Engineer: The target is a cupin domain-containing protein from Streptomyces, possibly just one domain of it.

Target sequence: MTASADGPAARARRAAGPVRKFGRPLAEGVTLNDLVLPRAIGKDMPFTLNTAVVEAGAELPLHSHPQHEIWVVSTGRGVLVRGEETFPIGEGDVVLFESGIEHHLTNTGADELRLVSVYWGDTC

Starting binder: SKKFSRKEKIEEYKKYLPELEELLEEFEEILSKSEDEELKEFLKAQIKIIKADIAYTKEQIEKLEKQ

Structure prediction before any mutation:
Amino acid sequence: MTASADGPAARARRAAGPVRKFGRPLAEGVTLNDLVLPRAIGKDMPFTLNTAVVEAGAELPLHSHPQHEIWVVSTGRGVLVRGEETFPIGEGDVVLFESGIEHHLTNTGADELRLVSVYWGDTC
Amino acid sequence: SKKFSRKEKIEEYKKYLPELEELLEEFEEILSKSEDEELKEFLKAQIKIIKADIAYTKEQIEKLEKQ
């Protein structure tokens, strides 16, 4: 008998583990990790959750999209352009991007800049 | 404070667009090979979003080029 046959205990153990993530390059020195959210609650999740890693000196190019987005900076610091505003961001900061707002990020620190991104809303 | 000219915005968006297009290709490839239903559903949702973002980005470039 192999451990691959699922019983209730095996299914329970997998459900308790960390959320699976799916890492991708997004720009030079920028990695996005898409988080595969479980459907165990019986609904589609109304948002997408990512983490991003920006290497020292790297930039996330200026862009915009129809979704709303929140960033939570978990480590590091940088300079954010949001629409017509330019300001520093760092650990613990929370930033909102309403639909269509242009944004650009530079990692001005010596270490990785890490953030959690939540975005939601109409794709059109 | 940093400010992007129209020409610079076009350059920035054109750096971003190919990354989205590469991501789309890779997600579609993974979707086509996967037997994991949870991953497949996730990828289908993400592919829809990526396609919308590509279209939106192209539209912004076109608008900026016509100004």
């Amino acid at each position: 008998m192999t451990a691959s046959a699922d019983g209730p205990a095996a299914r329970a153990r997998r459900a308790a583990g960390p959320v699976r993530k799916f890492g991708r390059p997004l720009a030079e020195g920028v990695t996005l990790n898409d988080l595969v959210l479980p459907r165990a609650i019986g609904k589609d999740m109304p948002f997408t959750l990512n983490t991003a890693v920006v290497e020292a000196g790297a930039e996330l190019p200026l862009h915009s999209h129809p979704q709303h987005e929140i960033w939570v900076v978990s480590t590091g610091r940088g300079v954010l352009v949001r629409g017509e505003e330019t300001f520093p961001i760092g650990e613990g900061d929370v930033v909102l991007f309403e639909s269509g707002i242009e944004h650009h990020l530079t990692n001005t620190g010596a270490d990785e800049l890490r953030l959690v991104s939540v975005y939601w809303g109409d794709t059109c | 404070s940093k400010k992007f000219s129209r020409k610079e915005k076009i350059e920035e968006y054109k750096k971003y667009l190919p990354e989205l297009e590469e991501l789309l290709e890779e997600f579609e490839e993974i979707l086509s090979k996967s037997e994991d239903e949870e991953l497949k559903e996730f990828l289908k949702a993400q592919i829809k979003i990526i396609k919308a973002d590509i279209a939106y980005t192209k539209e912004q470039i076109e608008k900026l080029e016509k100004q």

All structures and binding outcomes here are computed, not measured.

Is the binder variant Lys2Leu + Glu26Asp + Ile49Tyr expected to keep, gain or lose binding?

Analyst: Likely to lose it, so the starting binder remains the working design. Leu2 preserves the old contacts, and Tyr49 adds target Gln67 to its contact with target Tyr119. The shorter Asp26, however, loses the salt bridge to target Arg24, a possible cost.

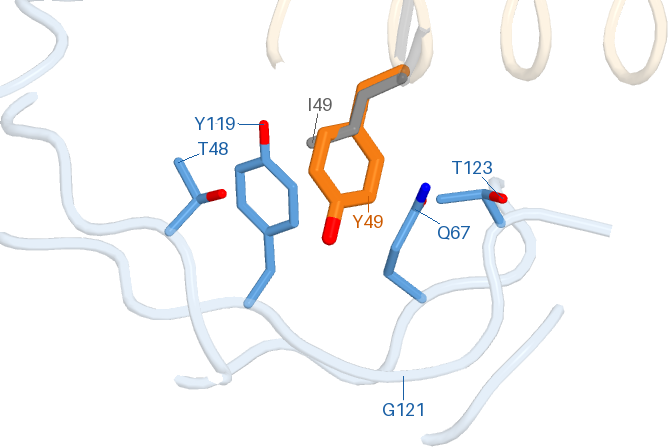
Ile49Tyr near target Gln67 and Tyr119, with the old side chain gray, the new one orange and target residues blue. Dashes in these pictures mark polar contacts in a single prediction; the text goes by what most predictions agree on, which may be fewer bonds.

Engineer: Glu12Leu + Glu26Tyr + Glu38Arg: good idea or bad idea?

Analyst: Bad idea; predicted binding drops sharply, with no reliable placement of the binder. Glu12 hydrogen-bonded to target Leu62's backbone, while Glu26 and Glu38 paired with target Arg24 and Arg20. Removing these acids and adding a positive charge may suit this arginine-bearing surface poorly.

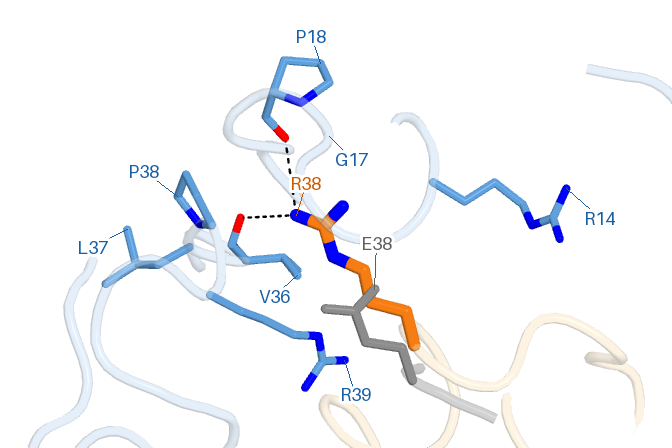
Glu38Arg beside target Leu37, Pro38 and Arg39.

Engineer: Does Asp36Gln + Gln46Thr + Ile49Val + Ala52Lys help or hurt?

Analyst: It hurts badly in the prediction, and the binding position becomes uncertain. Gln36 cannot keep the salt bridge to target Arg20, and the shorter Thr46 and Val49 may fall short of target Thr48 and Tyr119.

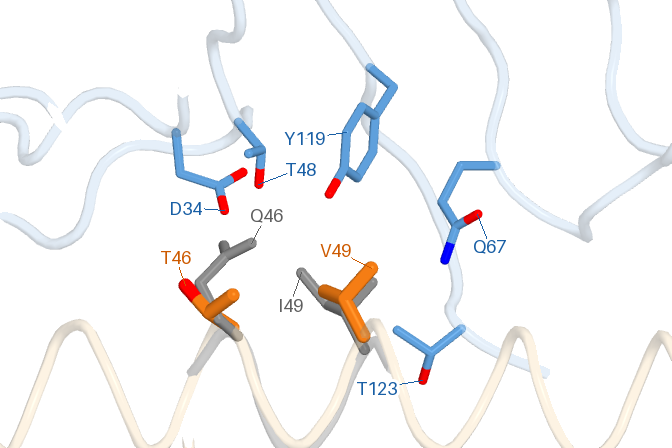
Gln46Thr and Ile49Val, laid onto the earlier design's pose, near target Thr48 and Tyr119.

Engineer: Should Lys2Tyr + Glu12Tyr + Asp53His + Tyr56Asn keep, gain or lose binding?

Analyst: Likely to lose a great deal, with no dependable complex to inspect. The mutations replace Asp53, which hydrogen-bonded to target Gln67, and Tyr56, whose ring covered target Ser64, His65 and Pro66. Either could matter, as could the new tyrosines.

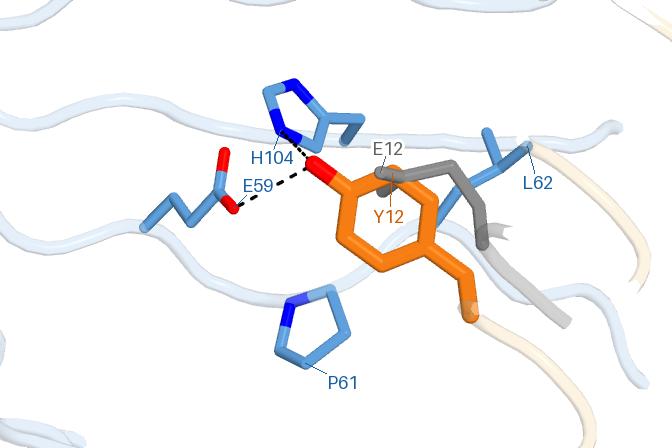
Glu12Tyr near target Glu59, Pro61 and Leu62.

Engineer: Is Ala45Arg a good or bad idea?

Analyst: Good idea; predicted affinity rises, and this becomes the working design. Ala45, in the binder's second helix, had no stable contact. Arginine's long, donor-rich side chain hydrogen-bonds to target Thr48 and the backbone of target Phe47, probably explaining the gain. Binder Gln46 also gains a bond to target Tyr119.

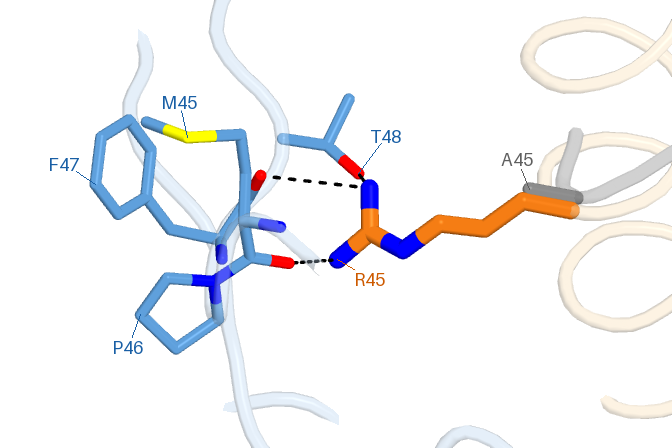
Ala45Arg beside target Phe47 and Thr48.

Engineer: Does Phe4Tyr + Glu12Asp + Glu19Asp + Asp36Pro help or hurt?

Analyst: It is predicted to hurt greatly, leaving the binder's position unresolved. Tyr4 brings a hydroxyl where phenylalanine nestled among target Leu62, Val81 and His104. The aspartates shorten side chains that met target Leu62 and Leu26, and Pro36 cannot pair with target Arg20. Any could contribute.

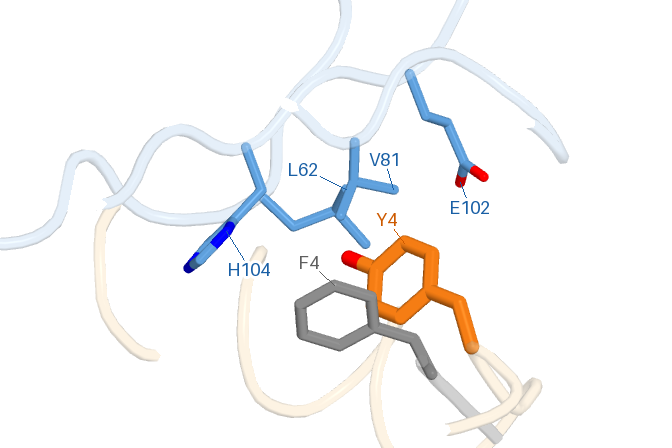
Phe4Tyr, laid onto the earlier design's pose, among target Leu62, Val81 and His104.

Engineer: Would Tyr13Trp + Phe42Pro + Lys48Leu + Asp53Arg keep, gain or lose binding?

Analyst: A large loss is expected, with no trustworthy binding geometry. Proline may disrupt the second helix where Phe42 met target Asp34 and Val36. Trp13 and Arg53 also bring extra bulk where their predecessors hydrogen-bonded to target Ser64 and Glu102, and to target Gln67, respectively.

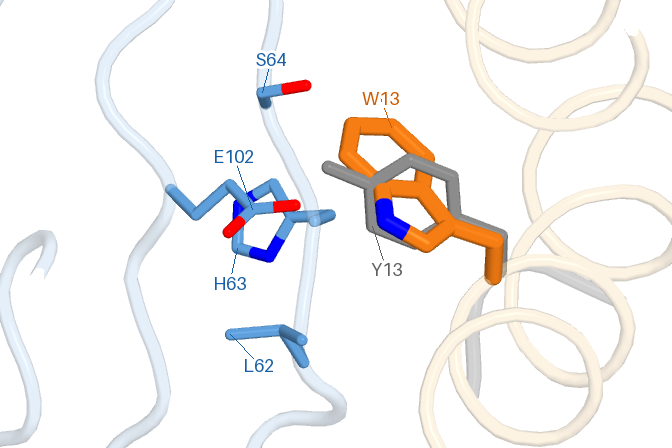
Tyr13Trp, laid onto the earlier design's pose, near target His63, Ser64 and Glu102.

Engineer: Tyr13His + Ile30Gln + Phe42Met: good idea or bad?

Analyst: Good idea; modelled affinity improves, and all three join the working design. His13 still rests against target Leu62, His63 and Glu102, though tyrosine's hydrogen bonds disappear. Gln30 keeps the contact with target Phe22, and Met42 trades target Val36 for that same ring. Flexible methionine may fit better, but its contribution isn't isolated.

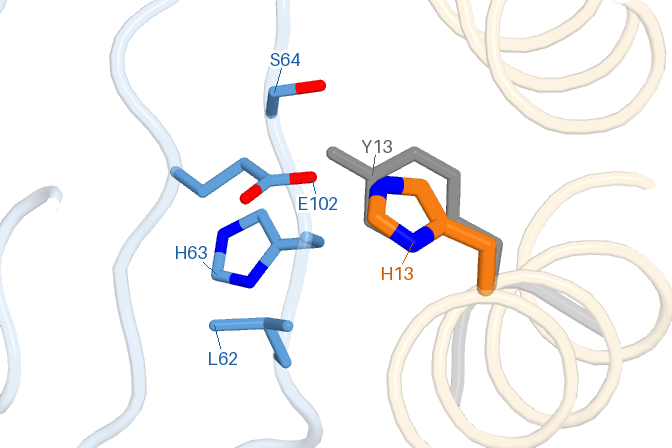
Tyr13His beside target Leu62, His63 and Glu102.

Engineer: Does Glu38Asp + Asp53Asn help or hurt?

Analyst: It helps in the prediction, and both carry forward. Asp38 gives up the salt bridge to target Arg20 but lies against target Leu37 and Pro38 and hydrogen-bonds to target Arg39's backbone. Asn53 keeps its bond to target Gln67 without a charge. The backbone bond or the lost charge could explain the gain.

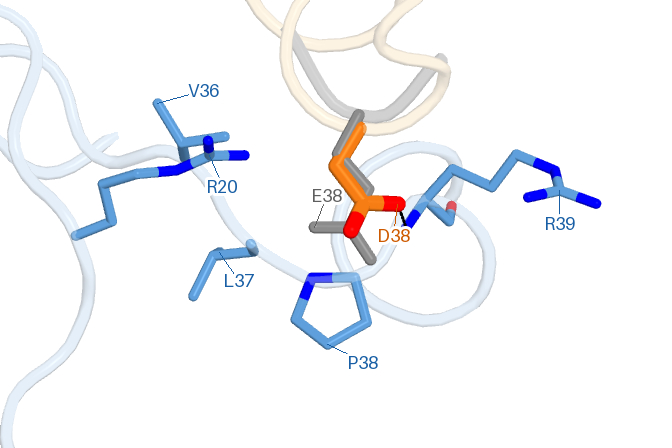
Glu38Asp near target Arg20, Pro38 and Arg39.

Engineer: Is Glu41Leu expected to keep, gain or lose binding?

Analyst: Likely to keep it, leaving the working design unchanged. Like glutamate, this second-helix leucine leans on target Arg39 and Lys43, and it adds target Gly42. The negative charge seems dispensable.

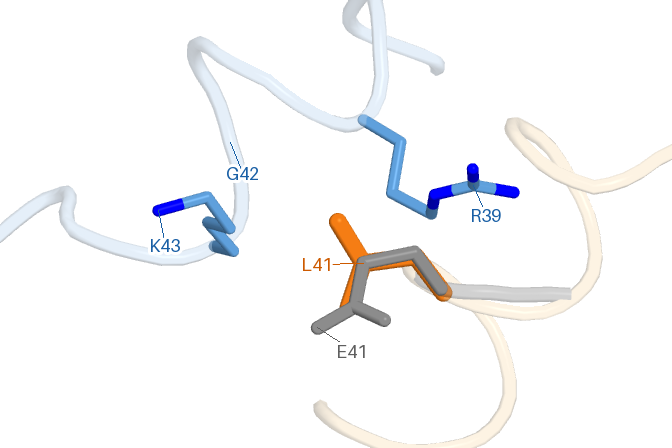
Glu41Leu beside target Arg39, Gly42 and Lys43.

Engineer: Is Glu41Thr a good or bad idea?

Analyst: Neither, really; predicted binding holds steady, and Glu41 stays. Threonine also touches target Arg39 and Lys43, suggesting this position tolerates quite different chemistry.

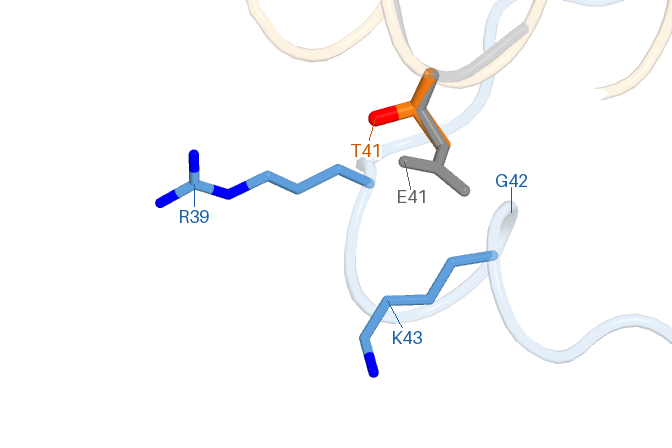
Glu41Thr beside target Arg39 and Lys43.

Engineer: Does Glu19Arg + Leu39Phe help or hurt?

Analyst: Neither, by the prediction, so the pair isn't adopted. Binder position 19 only grazes target Leu26 with either charge, and Phe39 meets target Phe22 and Val36 just as leucine did.

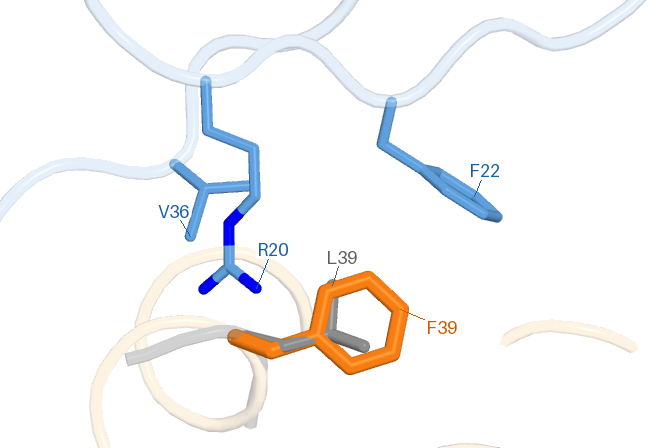
Leu39Phe near target Phe22 and Val36.

Engineer: Should Phe27Trp keep, gain or lose binding?

Analyst: Likely to keep it, and Phe27 stays. Phenylalanine in the first helix sits against target Phe22 and Arg24, whereas tryptophan merely brushes target Phe22 and Asp34. Binder Glu26 regains its salt bridge to target Arg24, perhaps compensating.

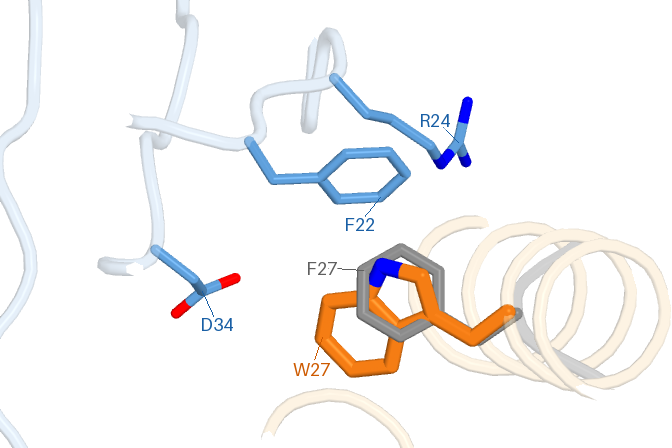
Phe27Trp near target Phe22, Arg24 and Asp34.

Engineer: Lys2Leu + Leu39Ile + Asn53Gln: good idea or bad?

Analyst: Bad idea; computed affinity falls, and the working design stands. Leu2 adds contact with target Val81, and Ile39 keeps leucine's partners. The longer Gln53 loses the hydrogen bond to target Gln67, and binder Gln46 loses its bond to target Tyr119. Those losses plausibly outweigh the addition.

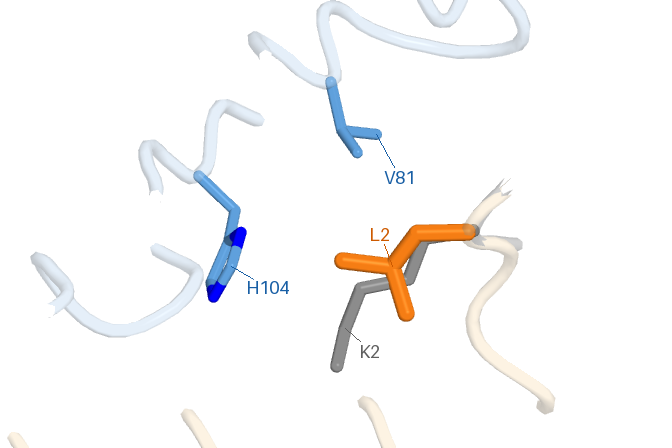
Lys2Leu near target Val81 and His104.

Engineer: Does Lys2Ile + Glu19Arg + Leu39Phe + Gln60Val help or hurt?

Analyst: It is predicted to help, and becomes the working design. Ile2 adds nonpolar contact with target Val81 while keeping the backbone bond to target Thr86. Val60, like glutamine, only skims target Ser64. Arg19 with Phe39 was neutral earlier, pointing to Ile2, Val60 or the combination. Leu2 also reached target Val81 in designs that fared worse, so that contact is no guarantee.

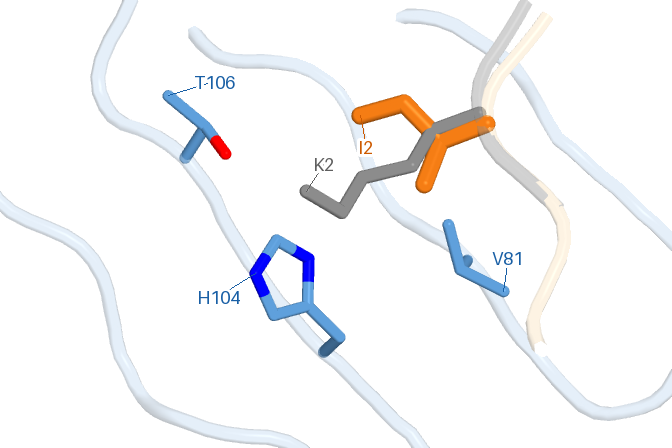
Lys2Ile near target Val81 and His104.

Engineer: Would Leu23Gln + Asn53Thr + Tyr56Thr keep, gain or lose binding?

Analyst: Likely to lose it, so none is retained. Gln23 still meets target Arg24, but Thr53 loses the bond to target Gln67. Tyr56 spanned target Ser64, His65, Pro66 and Gly100; threonine reaches only His65. Both threonines seem too small for these roles.

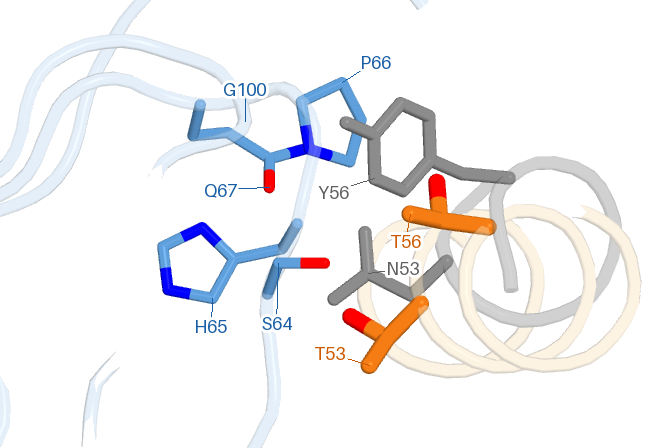
Tyr56Thr and Asn53Thr beside target His65, Pro66 and Gln67.

Engineer: Is Glu35Ser + Leu43Tyr a good or bad idea?

Analyst: Neither; expected binding is about the same, so the working design stays. Binder loop position 35 makes no lasting contact either way. Tyr43 newly reaches target Phe22, and binder Asp38 pairs with target Arg20, but the contacts don't explain why these additions bring no gain.

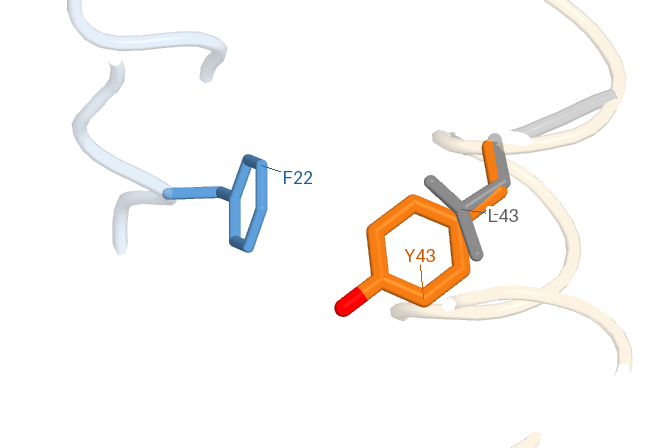
Leu43Tyr beside target Phe22.

Engineer: Which design comes out best, and what does this target want?

Analyst: The one carrying Lys2Ile + Tyr13His + Glu19Arg + Ile30Gln + Glu38Asp + Leu39Phe + Phe42Met + Ala45Arg + Asp53Asn + Gln60Val. It is predicted to bind far better than the start, with a confidently modelled interface.

Final binder: SIKFSRKEKIEEHKKYLPRLEELLEEFEEQLSKSEDEDFKEMLKRQIKIIKANIAYTKEVIEKLEKQ

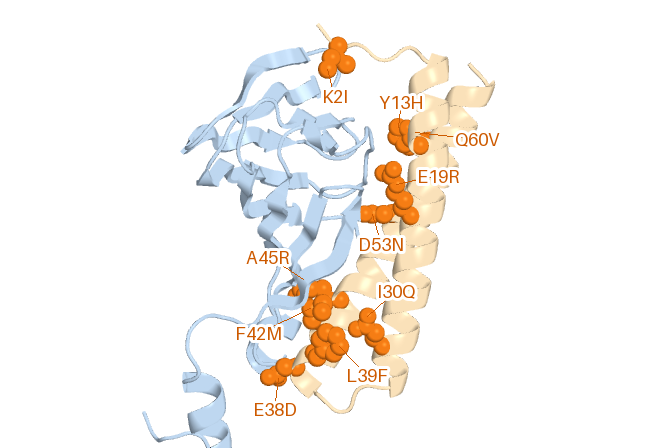
The final complex, with the target pale blue, the binder pale orange and side chains that differ from the start as orange spheres.

Analyst: The predictions most clearly favor arginine at binder position 45, which in this design hydrogen-bonds to target Thr48 and the backbone of target Gly42, Met45 and Phe47.

Other preferences rest on contacts and grouped mutations. Nonpolar binder residues Ile2 and Phe4 cover target Val81, while Phe27, Phe39 and Met42 surround target Phe22. Rings at binder positions 13 and 56 lie along the target loop from His63 to Pro66. Among polar contacts, binder Lys9 pairs with target Glu84 and Glu102, Asp36 with target Arg20, Asp38 with target Arg39's backbone, Gln46 with target Tyr119, and Asn53 with target Gln67. Binder position 41 is tolerant.

The predictions argue against stripping the acids facing the target's arginines, putting proline in the second helix, shrinking binder Tyr56, or departing from aspartate or asparagine at binder position 53.